The target was diadenosine tetraphosphate (Ap4A) hydrolase.

Target sequence: MSRCIFCDIKDNPDNIVVQNELAFAIYDKHPVSKGHILVIPKRHFDSFFEATEEEIVRLYQLINECKKIIDEQFKPSGYNVGVNVGYDAGQTVFHLHIHLIPRYKGDTTHPIGSGIRHIKD

Starting nanobody (VHH), numbered sequentially rather than by an antibody scheme: QVQLVESGGGVVQPGRSLRLSCAASGFTLGNFNMGWYRQAPGKQRELVAYIQGDESDTRYADSVKGRFTISRDNSKNTMYLQMNSLKPEDTAVYYCARIINGLGKTLYWGQGTQVTVSS

All structures and outcomes described here came from computational prediction, and none was measured in an experiment.

In round 1, the K105L mutation in CDR3 compromised predicted affinity for the target. K105 had made no consistent contact with the target, and the variant could not be placed reliably, so the contacts did not explain the loss. The starting design remained the parent, the best design so far and the basis for the next mutation.

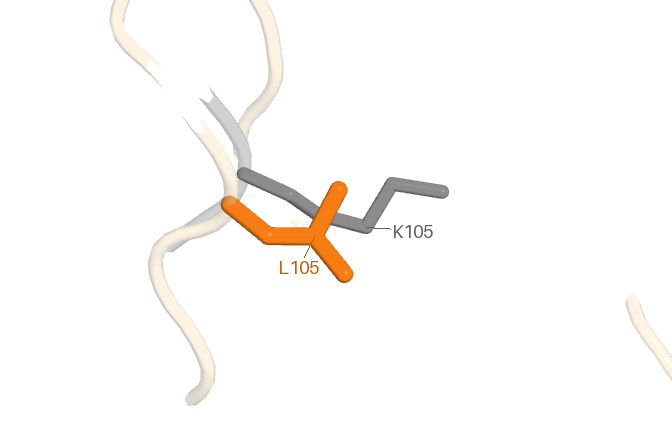
K105L, with no target residue near enough to draw; close-ups show the old side chain in gray, the new one in orange and target residues in blue. Throughout, dashed lines are the polar contacts of just the one model drawn; the text follows the consensus of the predictions, so the two can differ.

In round 2, the N33F variant's predicted binding underperformed that of the parent. N33, in CDR1, had hydrogen-bonded to the backbone of target loop residues P13 and I16. A phenyl ring cannot make these bonds and needs more room, which may be why no dependable complex was obtained. N33 was kept.

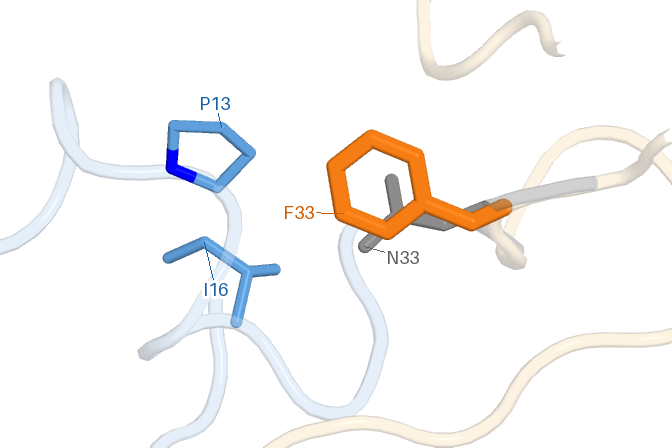
N33F, with target residues P13 and I16.

Once N31E was made in round 3, the modelled interaction was undermined. In the parent, this CDR1 residue formed a backbone-to-backbone hydrogen bond with target Q19 and lay against Q19 and N20. The variant's placement was uncertain. Glutamate could in principle keep the backbone bond, so its added length or charge was the likelier difficulty, and it was not carried forward.

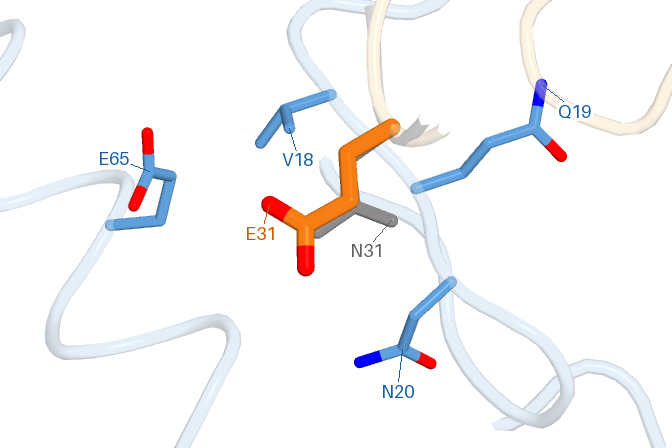
N31E, with target residues V18, Q19, N20 and E65.

In round 4, the L103V mutation in CDR3 lowered predicted affinity. L103 had rested against the aromatic target residues Y27 and F74, whereas the variant had no well-defined binding mode. Valine is also hydrophobic, but it is shorter and branches nearer the backbone, and it may have failed to reach those rings. The parent was unchanged.

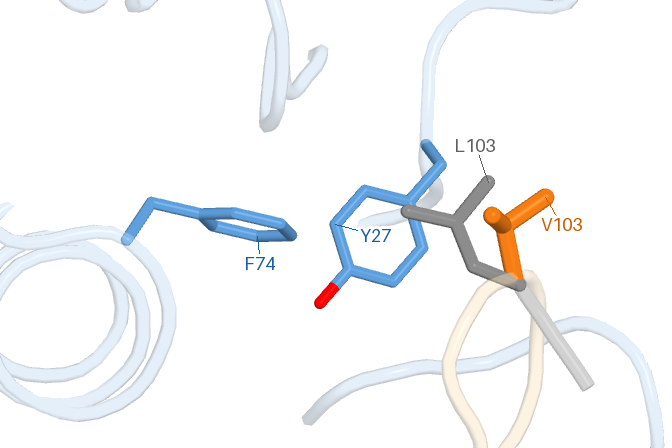
L103V, with target residues Y27 and F74.

In round 5, the D54F/K105L variant's predicted binding far outperformed that of the parent. In CDR2, D54 had packed only against target Q19, while F54 extended across Q19, N20 and E21. L105, like the lysine before it, had no lasting contact. Elsewhere, binder Y50 exchanged packing on target P13 for a hydrogen bond to D14, and the backbone of binder G53 gained a hydrogen bond to target Q19. Binder N101 lost its contacts with target P13 and D14.

Because K105L alone had been unfavorable on the same parent, the gain pointed to D54F. The ring probably offered a broader packing surface while removing a negative charge near target E21. The double mutant became the parent, carrying L105 along with F54.

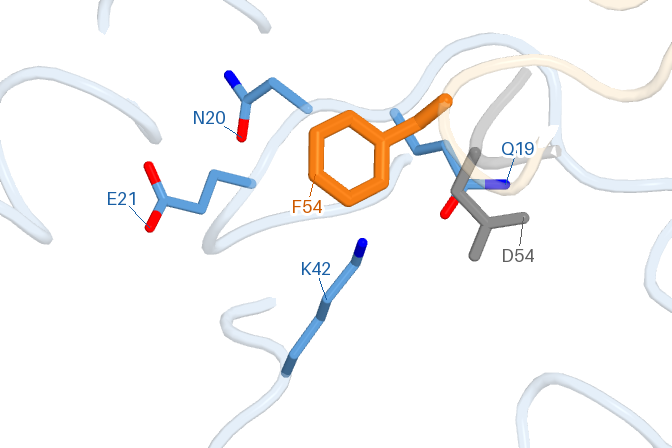
D54F, with target residues Q19, N20, E21 and K42.

Once F32Y/F54G was introduced in round 6, the computed interaction was severely undermined. F32, in CDR1, had packed against target V18 on a strand and E65 and I69 on a helix, while F54 covered target Q19 to E21. The variant added a hydroxyl to one ring and removed the other, and it gave no reliable complex. This round alone could not apportion the loss, and neither mutation was kept.

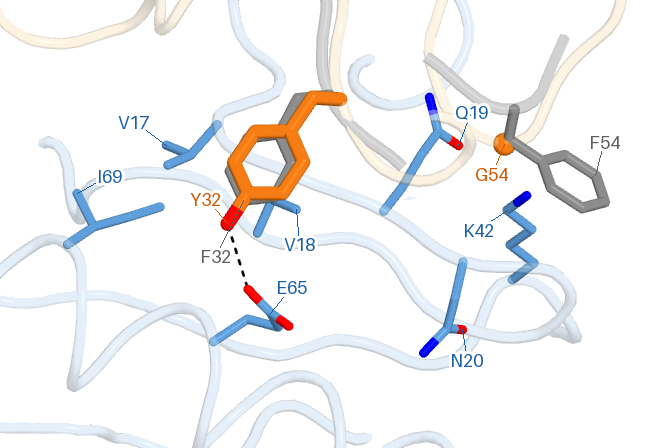
F32Y/F54G, with target residues V17, V18, Q19, N20, K42, E65 and I69.

In round 7, the I100L mutation in CDR3 greatly compromised predicted affinity. I100 had sat against the hydrophobic target residues V17 and I69, and the leucine variant could not be positioned with confidence. Since the two side chains are isomers, the result suggested that this site depended on the shape or backbone preference of β-branched isoleucine as well as on hydrophobicity. I100 was retained.

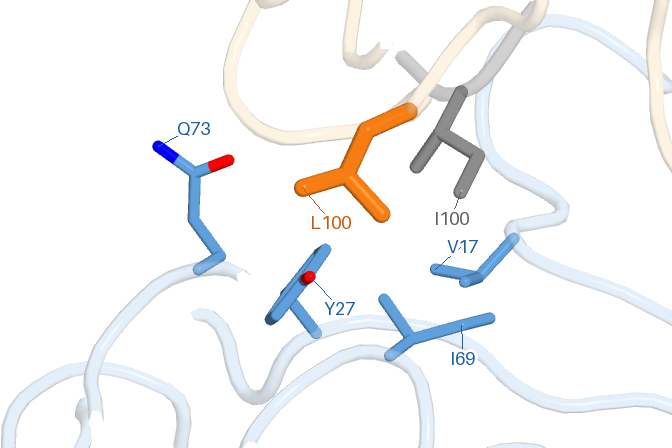
I100L, with target residues V17, Y27, I69 and Q73.

In round 8, the I100K variant's predicted binding fell far short of the parent's. Again, no trustworthy arrangement replaced the packing of I100 on target V17 and I69. Lysine also lacks the β-branch, and it would bring a charge to a nonpolar patch where shedding water is likely to be costly. The mutation was discarded.

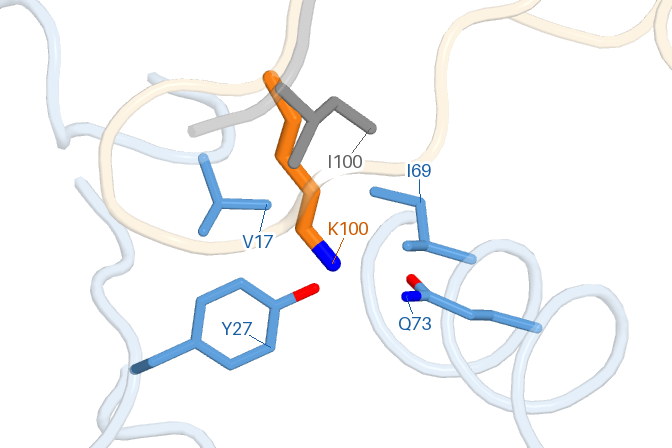
I100K laid onto the parent's pose, with target residues V17, Y27, I69 and Q73.

Once F54G was made alone in round 9, the modelled interaction was weakened. Where the ring had covered target Q19, N20 and E21, glycine only grazed Q19 and K42, and binder I100 also lost its packing on target V17. This supported a direct packing role for F54, which was kept. The loss was smaller than in round 6, suggesting that F32Y had contributed there.

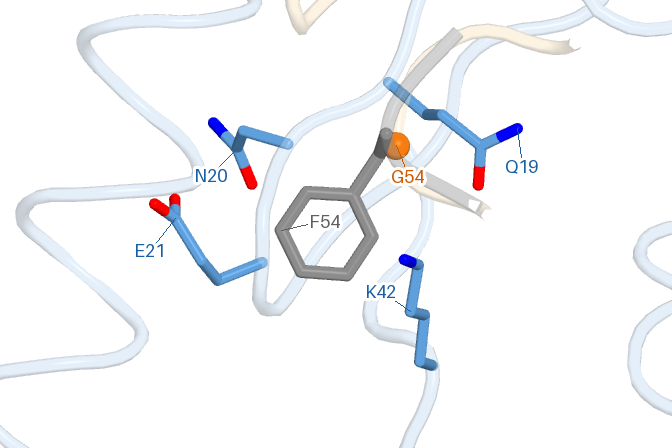
F54G, with target residues Q19, N20, E21 and K42.

In round 10, the G102N mutation in CDR3 boosted predicted affinity. G102 had only brushed target N15 and Y27. Asparagine hydrogen-bonded to the backbone of both and packed against target N15, I16, V17, I26 and Y27. Its small amide appeared to fill unused space while satisfying main-chain polar groups. Nearby, binder Y50 gained packing on target D14, and binder Q52 and N101 gained hydrogen bonds to target D14 and N15, respectively, although binder L103 lost contact with target F74. This variant became the parent.

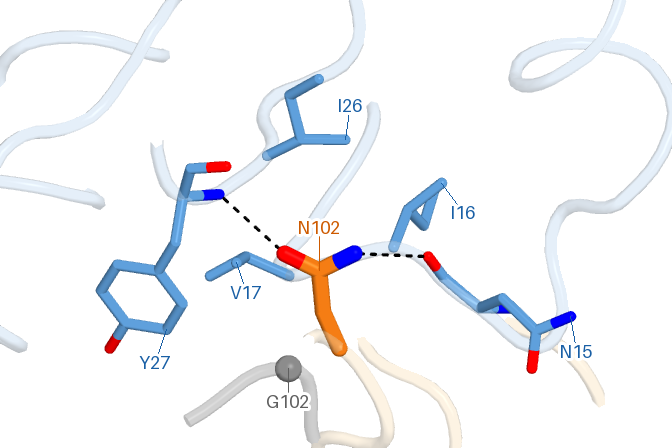
G102N, with target residues N15, I16, V17, I26 and Y27.

In round 11, the T106Q variant's predicted binding outperformed that of the parent. T106, in CDR3, had made only marginal contact with target Q73. Glutamine hydrogen-bonded to both Y27 and Q73 of the target and lay against Y27. The longer side chain presumably brought a polar group within reach of partners on both the strand and the helix. T106Q was carried forward.

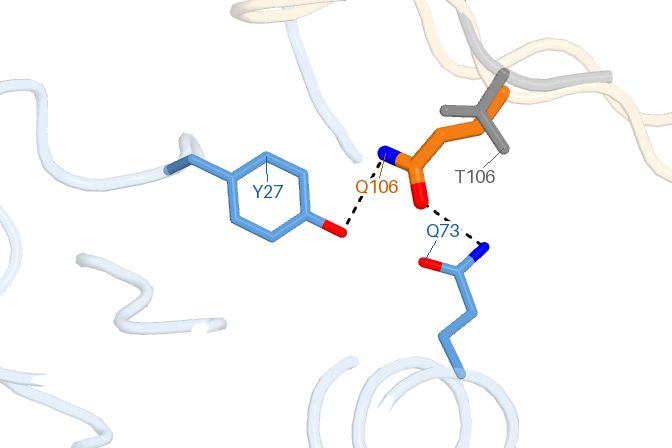
T106Q, with target residues Y27 and Q73.

Once F32Y/N101K was made in round 12, the predicted interaction was strongly undermined. Y32 kept the packing of F32 on target V18 and I69 and added a hydrogen bond to E65. In CDR3, K101 replaced a hydrogen bond to target N15 with packing and a salt bridge to D14. Binder L103 and Y108 also gained contacts with target F74 and E72, respectively.

Against these gains, the backbone of binder T28 lost its hydrogen bond to target E65, and binder V2 and N31 no longer packed on target E72 and N20, respectively. Attractive new polar contacts were therefore a poor guide to the outcome. Neither mutation could be singled out from this variant, and the parent was retained.

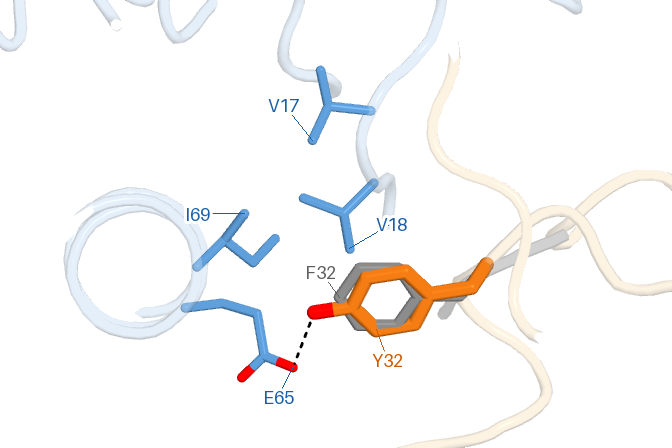
F32Y in the F32Y/N101K variant, with target residues V17, V18, E65 and I69.

In round 13, the F32Y mutation alone sharply compromised predicted affinity. F32 had packed on target V18 and I69, and the variant yielded no convincing complex. The hydroxyl may have been hard to accommodate at this largely hydrophobic site without disturbing its neighbors, even when it reached target E65 as in round 12. F32Y was thus sufficient for a large loss and was rejected, while the separate effect of N101K remained unknown.

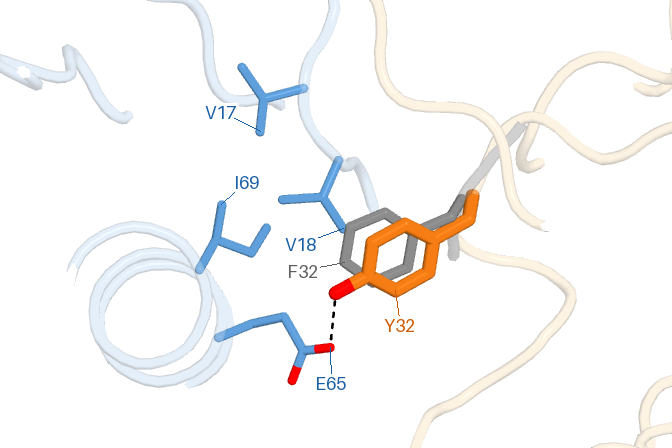
F32Y, with target residues V17, V18, E65 and I69.

In round 14, the N102G variant's computed binding underperformed that of the parent. The reversion removed the hydrogen bonds to the backbone of target N15 and Y27 and the surrounding packing, leaving only glancing contact. Binder V2 and Y50 also lost packing on target E72 and D14, respectively, and a new salt bridge between binder E55 and target K42 did not compensate. The result agreed with round 10, and N102 stayed.

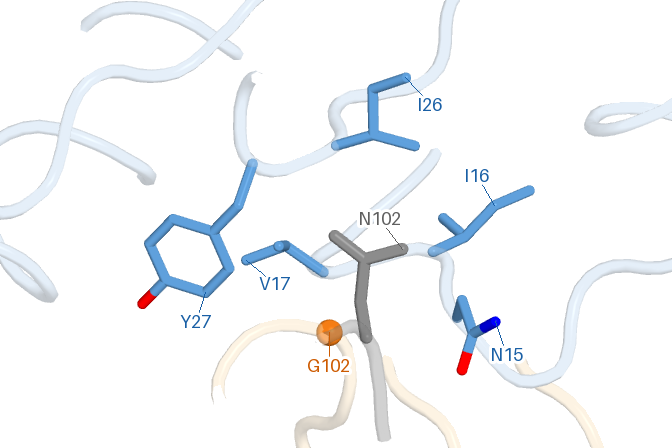
N102G, with target residues N15, I16, V17, I26 and Y27.

Once G53S was made in CDR2 in round 15, the modelled interaction was greatly weakened. G53 had hydrogen-bonded to target Q19 through its backbone, and serine still bonded to Q19 while also packing against it. However, binder V2 lost its packing on target E72, the binder T28 backbone its bond to target E65, and binder N101 its bond to target N15. Even a small side chain here may have altered the loop or shifted how the nanobody sat. Glycine was kept.

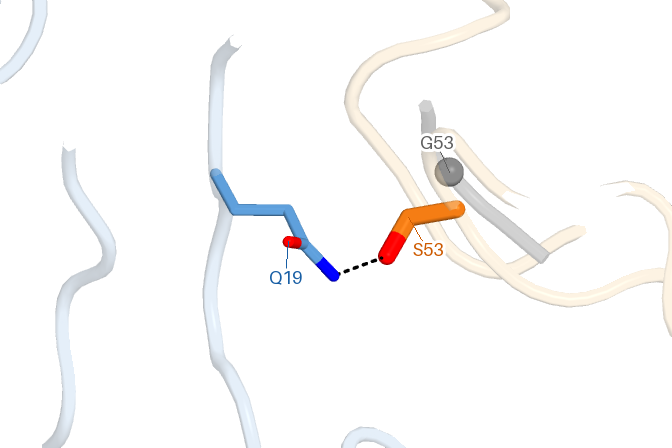
G53S, with target residue Q19.

In round 16, the F54N mutation heavily compromised predicted affinity. The ring that had spanned target Q19, N20 and E21 was removed, and the variant's binding mode was unresolved. Together with the aspartate and glycine results, this suggested that the stretch favored a broad nonpolar face despite its own polar residues. The parent was unchanged.

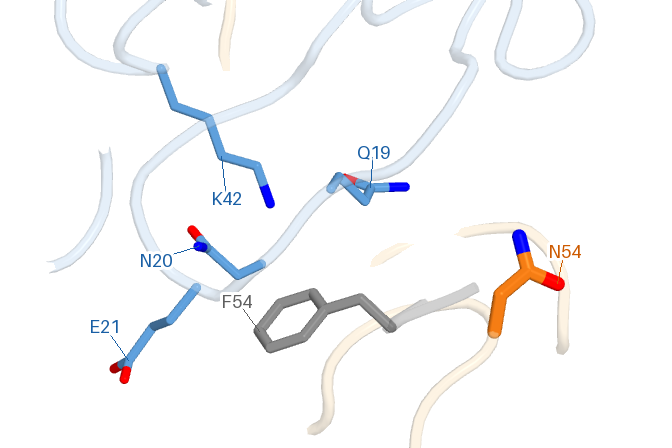
F54N, with target residues Q19, N20, E21 and K42.

In round 17, the L107D variant's predicted binding was far poorer than the parent's. L107, in CDR3, had no persistent target contact, and aspartate only skimmed target I69. Binder N33 and Y108 gained hydrogen bonds to the target's I16 backbone and E72, respectively, but binder V2, T28 and N31 lost the same contacts as in round 12. Direct contacts at position 107 explained little. Leucine may have supported the CDR3 conformation, or a charge may have been poorly tolerated near target I69. The mutation was not kept.

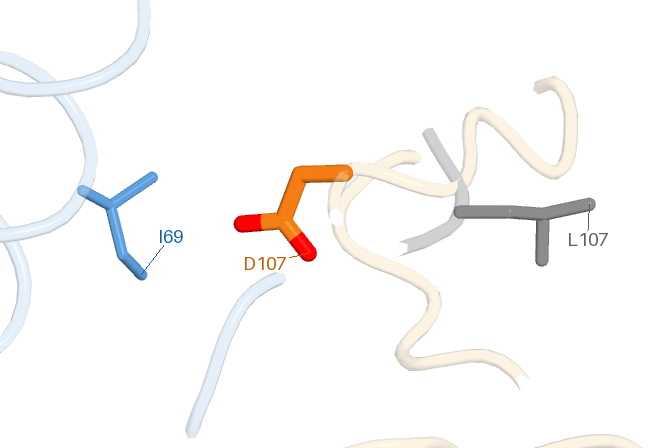
L107D, with target residue I69.

The best design overall was the parent established in round 11, carrying D54F/G102N/K105L/T106Q. Its predicted binding was far better than that of the starting nanobody, and its interface was modelled with confidence.

Final sequence: QVQLVESGGGVVQPGRSLRLSCAASGFTLGNFNMGWYRQAPGKQRELVAYIQGFESDTRYADSVKGRFTISRDNSKNTMYLQMNSLKPEDTAVYYCARIINNLGLQLYWGQGTQVTVSS

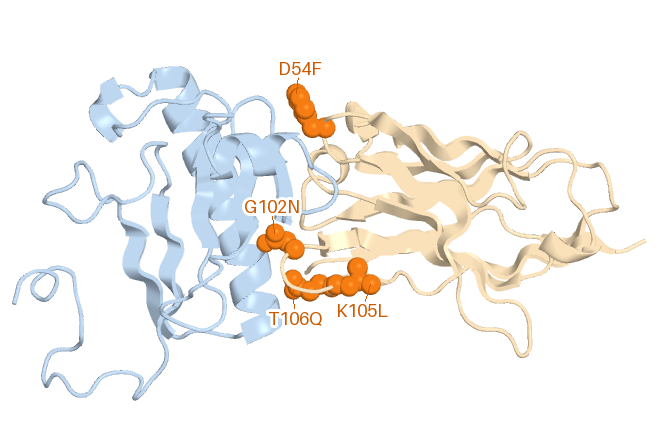
The whole final complex, with the target in pale blue, the binder in pale orange and the side chains that differ from the start as orange spheres.

Taken together, the predictions favored a binder that combined closely fitted hydrophobic side chains with hydrogen bonds to the target backbone. The preferred packing residues were F32 against target V18 and I69, β-branched I100 against target V17 and I69, L103 against target Y27, and aromatic F54 across target Q19 to E21. Neutral amides suited the polar sites: N31 beside target Q19, N33 at the backbone of target P13, N102 at the backbone of target N15 and Y27, and the longer Q106 bridging target Y27 and Q73. Glycine was preferred to serine at binder position 53. Binder Y50, Q52 and R59 engaged target D14, and binder V2 and T28 met the target helix, although these positions were never varied.

The predictions disfavored small or polar replacements for F54, a hydroxyl on F32, leucine or lysine at binder position 100, a bulky ring at 33, shorter side chains at 102 and 103, and acidic residues at 31 and 107. They also argued against treating positions without target contacts, such as 105 and 107, as free to change. Added contacts were favored where the binder had made only limited contact, as at 54, 102 and 106, whereas variants that gained hydrogen bonds or salt bridges while losing the V2 and T28 contacts with the target helix were predicted to bind far less well.